Changing a minibinder against a YlbF family regulator

The site on this YlbF family regulator from Lachnospiraceae posed a problem of mixed chemistry. Its helices and loops set hydrophobic side chains among amides, hydroxyls and charges, so a binder had to cover greasy surface without leaving polar groups buried and unpaired.

Target sequence: MDPVALQTEELISAIRSSRDYLRYKKCEEQLRQNPELKKKVDEYRVRNFQLQQTDRDLFDESDEVLREFGSVLKNPLAAEYLDAESSVCRMVQRVVNYINKSVAVDIPEMEKPGH

Starting binder, 66 residues in two helices: SSRRERALAELAQELKALSKEIRELRARARESGSSGERFIIMAQLFMVRGERFIVVQQYLNALAQS

Here is the predicted structure of the unmutated complex.
């Protein structure tokens, strides 16, 4: 196994043994045992993803999501699951950002159309 | 509370900044003259969209608690 692949596997192992990841997997299992709540959480996650795709005012969209899914977001199991998910995503995001910053491929300066 | 209001204001400001960055990256991708450059810009766009997704989740959670 080449050195990059070896170190990558060690990084994955560290992530999978982290507090945030273990909390996420515990929440995921608990949510799976409550299929009605899981369905509502999944509907929220789809709507939230769609929110990212719109050109509409993000804050107006957020108010609509809160009106529709406020009870799901206040549910303790759903809230813990979503917080754990966010924590894992942030951890992974930080790792990727650090890699990109440390070994960045330069983007050539681009001229605007009309040159 | 003023702490909660400050946290919401900071999240809202972060969302505005990330949305601006996404718009700028999309414009650069449209103007790119090479597939290599476009690929790099699209990778950056994927990362910034992921970051905004996380911040939107935090914002909705904060609103739900207020």
């Amino acid at each position: 196994m080449d050195p990059v692949a070896l170190q990558t596997e060690e990084l994955i192992s560290a992530i999978r043994s982290s507090r945030d990841y273990l909390r996420y997997k515990k929440c995921e299992e608990q949510l799976r045992q409550n299929p009605e709540l899981k369905k509502k959480v999944d509907e929220y996650r789809v709507r939230n993803f769609q929110l990212q795709q719109t050109d509409r005012d993000l804050f107006d969209e957020s108010d609509e999501v809160l009106r529709e899914f406020g009870s799901v977001l206040k549910n303790p199991l759903a809230a813990e699951y979503l917080d754990a998910e966010s924590s894992v995503c942030r951890m992974v995001q930080r790792v990727v950002n650090y890699i990109n910053k440390s070994v960045a491929v330069d983007i050539p300066e681009m001229e605007k159309p009309g040159h | 509370s003023s702490r909660r209001e400050r946290a919401l204001a900071e999240l809202a400001q972060e969302l505005k900044a990330l949305s601006k960055e996404i718009r700028e990256l999309r414009a650069r991708a449209r103007e790119s003259g090479s597939s290599g450059e476009r690929f790099i810009i699209m990778a950056q766009l994927f990362m910034v969209r992921g970051e905004r997704f996380i911040v939107v989740q935090q914002y909705l959670n904060a609103l739900a608690q207020s």

All structures and outcomes here were computed from predicted complexes, and none was measured. Each candidate was built on the best design so far, called the working design, and compared with it. Changes were always to the binder.

The first candidate put tyrosine in place of Lys16, which lay against target Phe59, and leucine in place of Ile54, which lay against target Cys89 and Arg90. The pair left the binder predicted neither tighter nor looser and was not kept. Tyr16 only grazed the phenylalanine, while Leu54 held the same partners, as might be expected of an isomer.

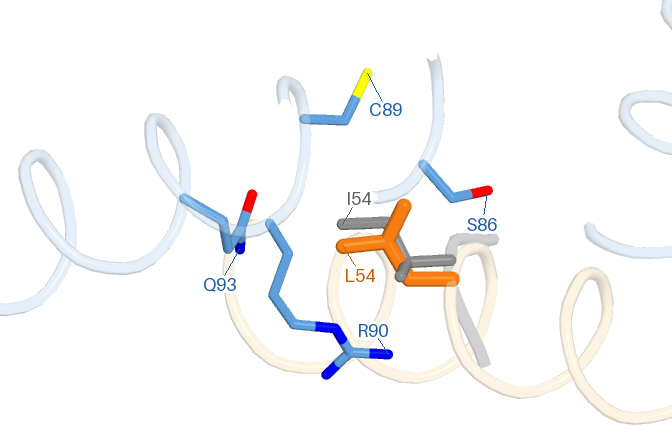
Leucine in place of Ile54 near target Cys89 and Arg90, with the old side chain gray, the new one orange and target residues blue. These views use one predicted model apiece and draw its polar contacts as dashes; the text counts only contacts that most of the models share.

Next came lysine in place of Glu37, a second-helix residue resting on target Pro108 and Met110. Predicted binding showed no direction, and the glutamate stayed. Lys37 retained only the proline, suggesting that neither the charge here nor the methionine contact mattered much.

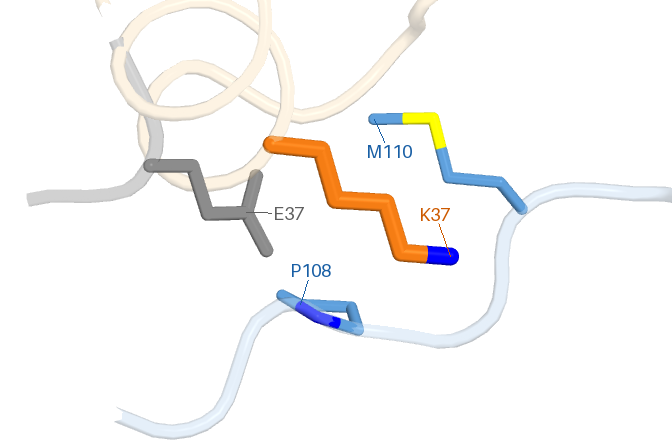
Lysine in place of Glu37, with target Pro108 and Met110.

Tyrosine was tried in place of Glu31, a first-helix residue that brushed target Pro113. The computed effect on binding was neutral, and the change was set aside. The ring settled against the proline, a common pairing, but one probably too peripheral to help.

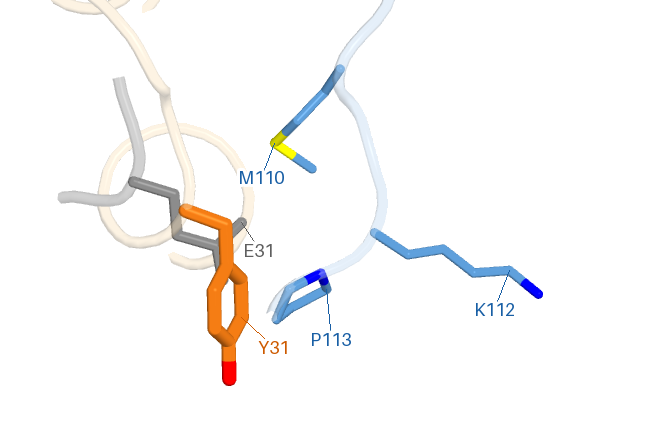
Tyrosine in place of Glu31, with target Met110, Lys112 and Pro113.

Proline in place of that same Glu31 came with tyrosine in place of Phe53, which leaned on target Gln52. Modelled binding moved neither up nor down, so neither was retained. Pro31 had no lasting contact. Tyr53 added contact with target Asn48 and a backbone hydrogen bond to Gln52, to no evident benefit.

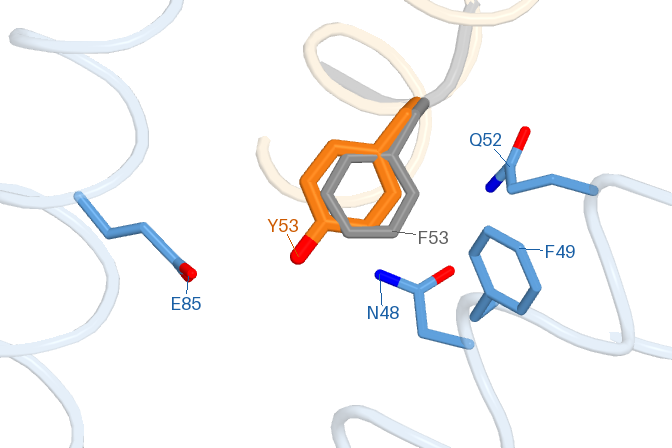
Tyrosine in place of Phe53, with target Asn48, Phe49, Gln52 and Glu85.

Another candidate had glutamate in place of Arg28, which lay on target Met110, and phenylalanine in place of Gln44, which skimmed target Ile107. The predicted call was that binding went down, and both were dropped. The binder could not be placed reliably, so no contacts showed whether the charge reversal or the bulky ring was responsible.

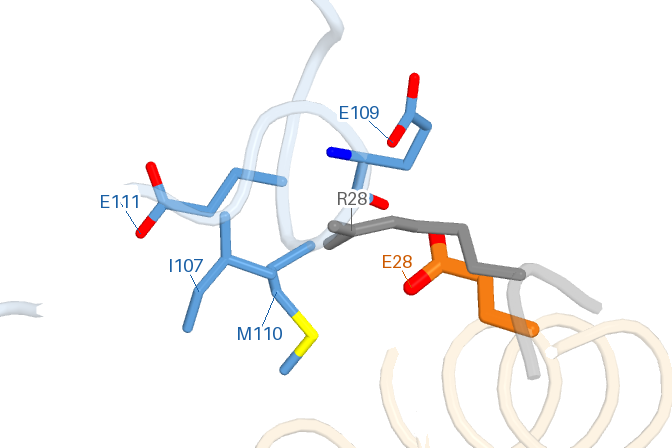
Glutamate in place of Arg28, with target Ile107, Glu109, Met110 and Glu111.

Arginine then went in place of Glu31, beside target Pro113. The complex was expected to form about as readily, and the working design stood. Arg31 found no steady partner, and binder Val56 slipped off target Leu58. Position 31 had now tolerated very different side chains, probably because it lay at the fringe.

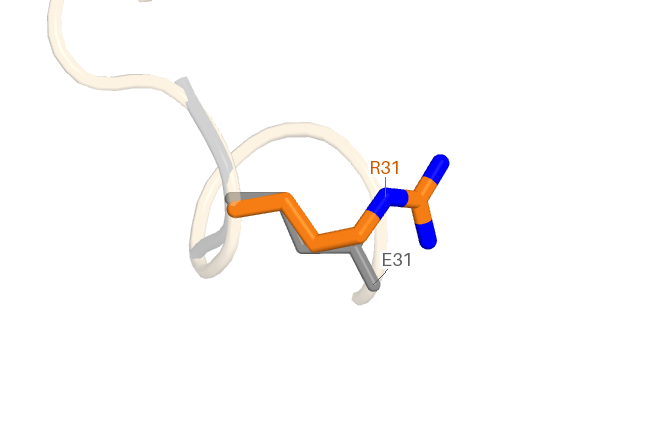
Arginine in place of Glu31, with the old binder laid onto the new pose and no target residue close enough to draw.

Glutamate was put in place of Phe53, the second-helix ring on target Gln52. This made the binder a tighter one in the prediction, and it became the working design. Glu53 lay against target Asn48, Phe49 and Gln52, with a backbone hydrogen bond to Asn48. Binder Arg49 gained contact with target Gln52 and Gln53 and bonded to the Gln52 backbone, while binder Met47 lost its backbone bond to target Gln93. Since tyrosine had not helped, a slimmer, charged side chain may have suited this amide-rich patch better than a ring.

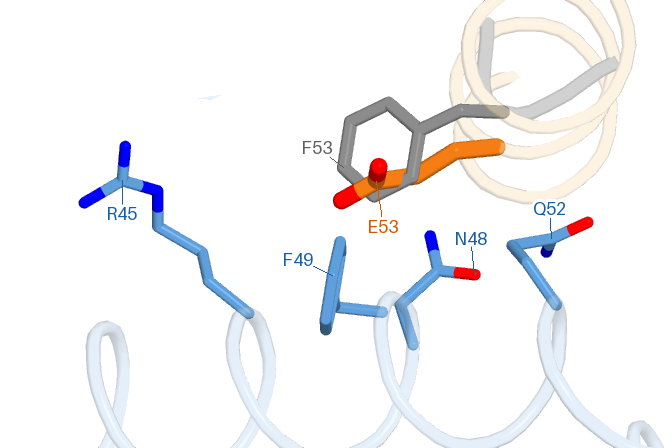
Glutamate in place of Phe53, with target Arg45, Asn48, Phe49 and Gln52.

The next candidate combined arginine in place of Glu21, which had no steady target contact, with leucine in place of Asn61, which only skirted target Leu73, Ala79 and Asp83. Predicted binding turned sharply upward, and both were carried forward. Arg21 still had no partner, but Leu61 nestled against target Ala79, Leu82 and Asp83. Binder Gln57 gained a hydrogen bond to target Glu85 and binder Gln58 met target Ser86, though binder Val56 and Leu60 each gave up some packing. Leucine plausibly matched this largely nonpolar patch better than an amide, but neither change was tested alone.

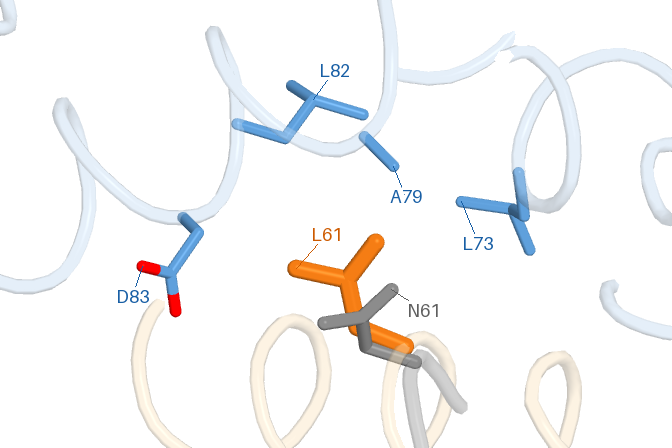
Leucine in place of Asn61, with target Leu73, Ala79, Leu82 and Asp83.

Asparagine was tried in place of Gln57, which hydrogen-bonded to target Tyr44, Glu85, Ser86 and the Leu82 backbone while lying against Tyr44 and Leu82. The modelled effect was neutral, and glutamine stayed. The shorter amide lost that packing and the Glu85 bond but kept the other bonds. New packing by binder Val56, Leu60 and Leu61 may have compensated.

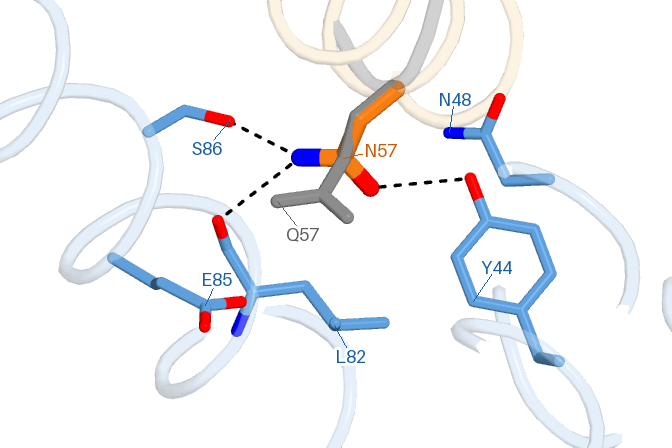
Asparagine in place of Gln57, with target Tyr44, Asn48, Leu82, Glu85 and Ser86.

Aspartate in place of Arg52 was paired with leucine in place of Val55. The arginine had bonded to the side chain and backbone of target Gln52 and rested on target Leu58, while the valine just reached target Arg90. Per the model, binding moved far downward, and the candidate was discarded. No dependable complex emerged. A short acid could hardly reproduce arginine's reach or hydrogen-bond donors, though the leucine may also have contributed.

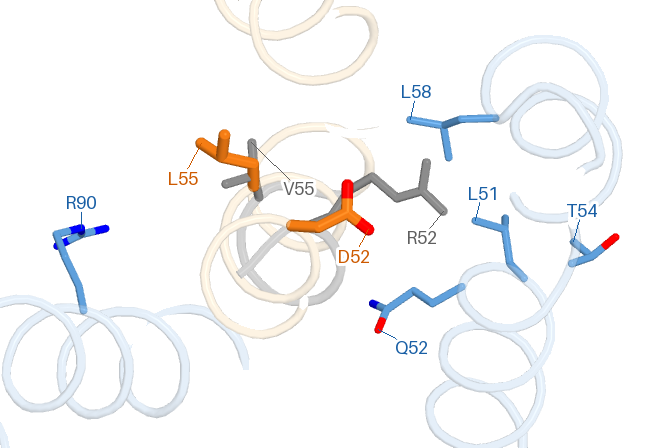
Aspartate in place of Arg52 and leucine in place of Val55, with target Leu51, Gln52, Thr54, Leu58 and Arg90.

Lysine went in place of Leu11, which grazed target Arg90, and glycine in place of Leu60, which sat on target Ser62 and Val65. The computed call was that binding fell steeply, and neither was kept. The binder's position became uncertain. Glycine removes a packing side chain and tends to weaken helices, and lysine would bring like charge near Arg90, so either could have been the cause.

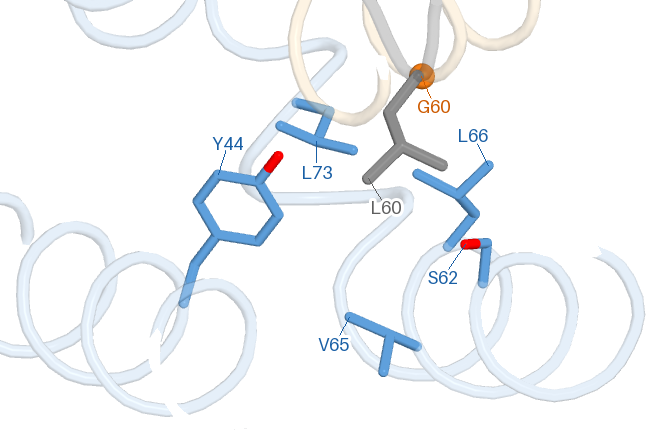
Glycine in place of Leu60, with target Tyr44, Ser62, Val65, Leu66 and Leu73.

Tyrosine in place of Glu51, a hydrogen-bond partner of target Asn97, came with glutamate in place of Gln58, which touched target Ser86 and bonded to target Arg90. The complex was predicted to form about as readily, and the pair was set aside. Tyr51 lay on target Gln93 without the Asn97 bond, and Glu58 made a salt bridge with Arg90. One polar link had replaced another, perhaps for little net gain.

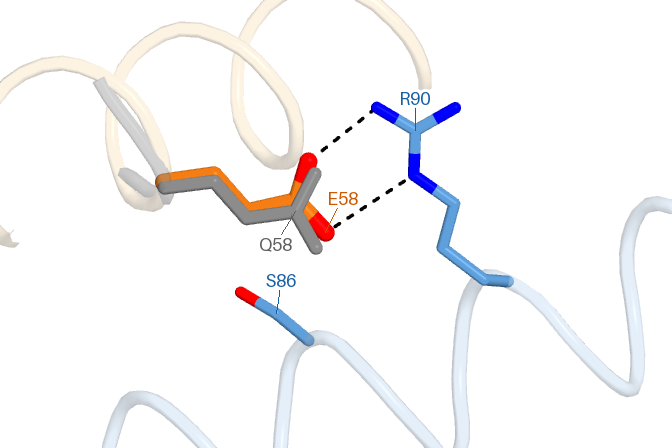
Glutamate in place of Gln58, with target Ser86 and Arg90.

Aspartate in place of Gln13, which had no regular target contact, accompanied histidine in place of Gln57, the amide linking target Tyr44, Leu82, Glu85 and Ser86. These changes made the modelled binder much looser and were dropped. Asp13 stayed clear of the target. His57 kept its packing, but of its hydrogen bonds only that to Tyr44 remained. Despite some new contacts elsewhere, binder Glu14 lost its salt bridge to target Arg90, and binder Gln58 and Leu61 lost packing. A rigid ring may have fitted poorly where either amide served, although Asp13 could not be excluded.

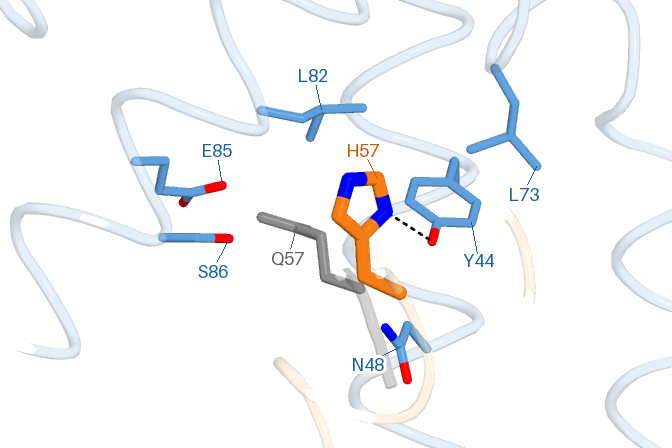
Histidine in place of Gln57, with target Tyr44, Asn48, Leu73, Leu82, Glu85 and Ser86.

Isoleucine was put in place of Ala64, which met target Leu73 near the binder's end. Predicted binding held level, and alanine stayed. Ile64 also reached target Leu66 and Lys74, and binder Leu60 picked up Leu66. The contacts did not explain why this brought no gain.

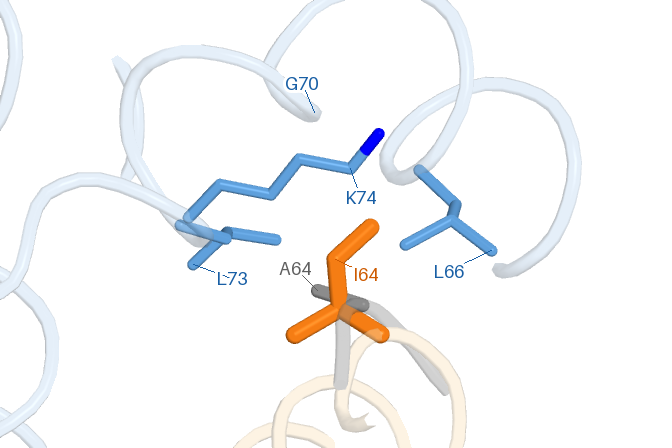
Isoleucine in place of Ala64, with target Leu66, Gly70, Leu73 and Lys74.

Valine in place of Ile54, by then lying on target Ser86 and Cys89, was combined with phenylalanine in place of Val56, which only brushed target Asn48, Gln52, Leu58 and Ser62. The computed effect was an improvement, and both entered the working design. Val54 added target Arg90, Phe56 settled on Leu58 and Ser62, and binder Leu60 regained target Tyr44. Binder Leu15 left Leu58 and binder Glu53 lost packing on Asn48. The ring may have filled space that valine could not, but the two changes were not separated.

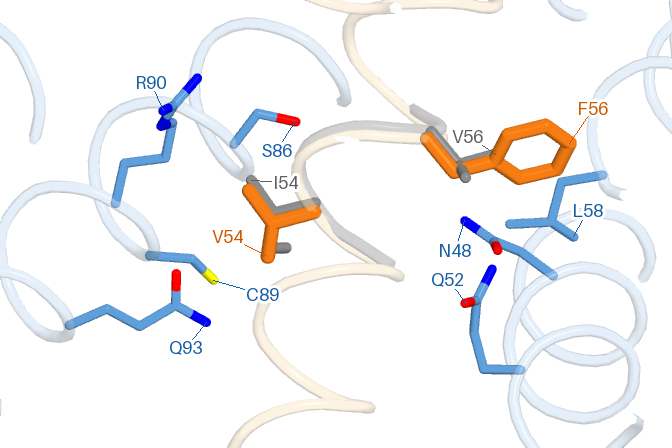
Valine in place of Ile54 and phenylalanine in place of Val56, with target Asn48, Gln52, Leu58, Ser86, Cys89, Arg90 and Gln93.

Tyrosine in place of Glu51, which touched target Gln93 and bonded to Asn97, returned with asparagine in place of Gln65, which skimmed target Leu73. Modelled binding moved neither way, and neither was kept. Tyr51 held only Gln93, and Asn65 bonded to the Leu73 backbone. That bond may have offset losses, including the backbone bond from binder Gly50 to Gln93.

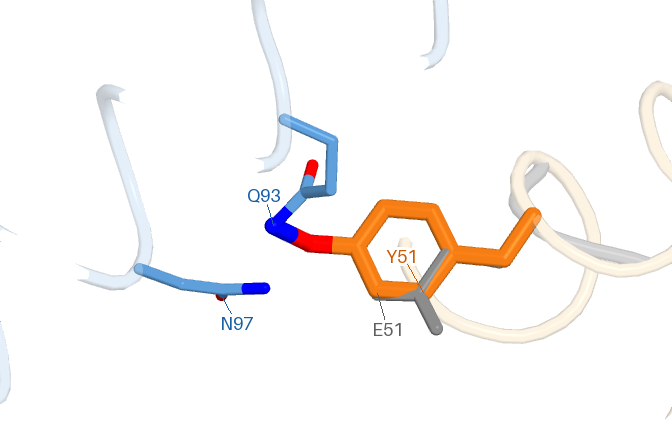
Tyrosine in place of Glu51, with target Gln93 and Asn97.

Glutamate in place of Arg28 was next paired with arginine in place of Gln44, neither old residue now having a steady target contact. The predicted call was flat, and the working design stood. Glu28 had no partner, Arg44 grazed target Ile107, and binder Ile40 left that isoleucine. Glutamate at position 28 thus seemed tolerable, at least in this setting.

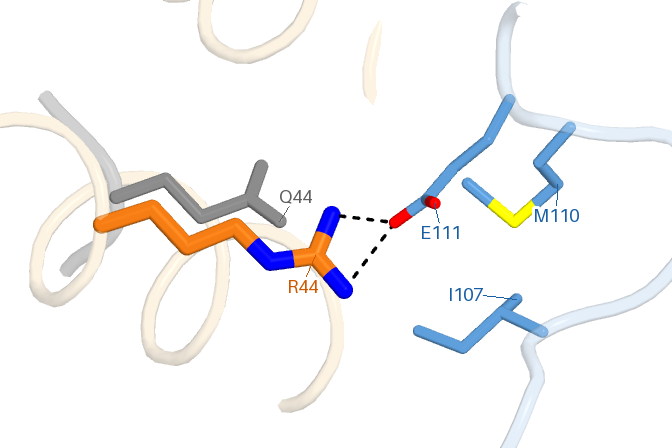
Arginine in place of Gln44, with target Ile107, Met110 and Glu111.

Tyrosine in place of Glu51 and glutamate in place of Gln58 were tried together again, the old residues engaging target Gln93 and Asn97, and Ser86 and Arg90, respectively. The complex was expected to form about as readily, and the pair was not adopted. The Arg90 salt bridge reappeared while the Asn97 bond and binder Gly50's bond to Gln93 went, again suggesting an even trade.

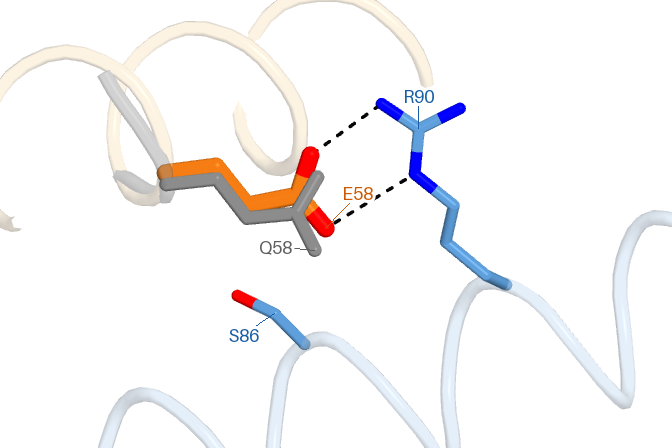
Glutamate in place of Gln58, beside target Ser86 and Arg90.

Arginine alone went in place of Gln44, which had no lasting target contact. It left the binder predicted neither tighter nor looser and was not kept. Arg44 lay on target Met110, and binder Arg28 bonded to the backbone of target Glu109. Contacts with this outlying stretch apparently counted for little.

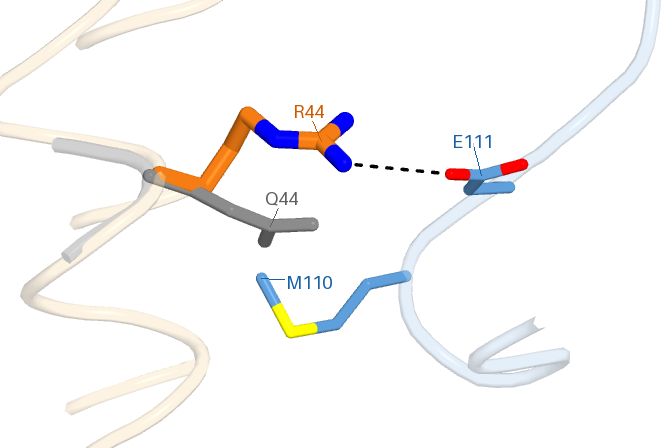
Arginine in place of Gln44, with target Met110 and Glu111.

The best design overall carried Arg21, Glu53, Val54, Phe56 and Leu61. It was predicted to bind far better than the start, with a confidently modelled interface.

Final sequence: SSRRERALAELAQELKALSKRIRELRARARESGSSGERFIIMAQLFMVRGEREVVFQQYLLALAQS

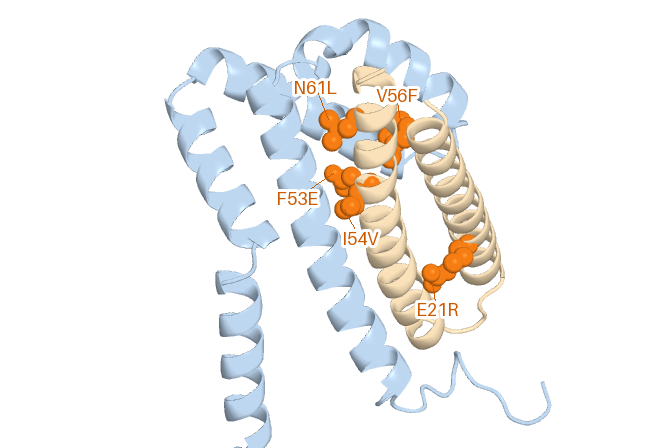
The whole final complex, with the target pale blue, the binder pale orange and side chains that differ from the start as orange spheres.

The predictions favored a second binder helix, from about position 49 to 64, that matched the target patch by patch. On the nonpolar side, they favored Leu61 against target Ala79 and Leu82, Leu60 against target Tyr44 and Val65, and Phe56 against target Leu58, with a small aliphatic residue at 54 by target Cys89, though the evidence for each came from paired changes. On the polar side, they favored glutamate at 53 and arginines at 49 and 52 around target Gln52, and an amide at 57 bonding to target Tyr44, Ser86 and the Leu82 backbone. The first helix covered target Phe59 with Ala12, Leu15 and Lys16, and formed salt bridges from Glu14 to target Arg90 and from Arg26 to target Asp55.

The predictions disfavored candidates containing aspartate at 52, glycine at 60, histidine at 57 or phenylalanine at 44, each of which came with a second change that might share the blame. They gave no reward for added contacts with the target's tail or at the binder's tip.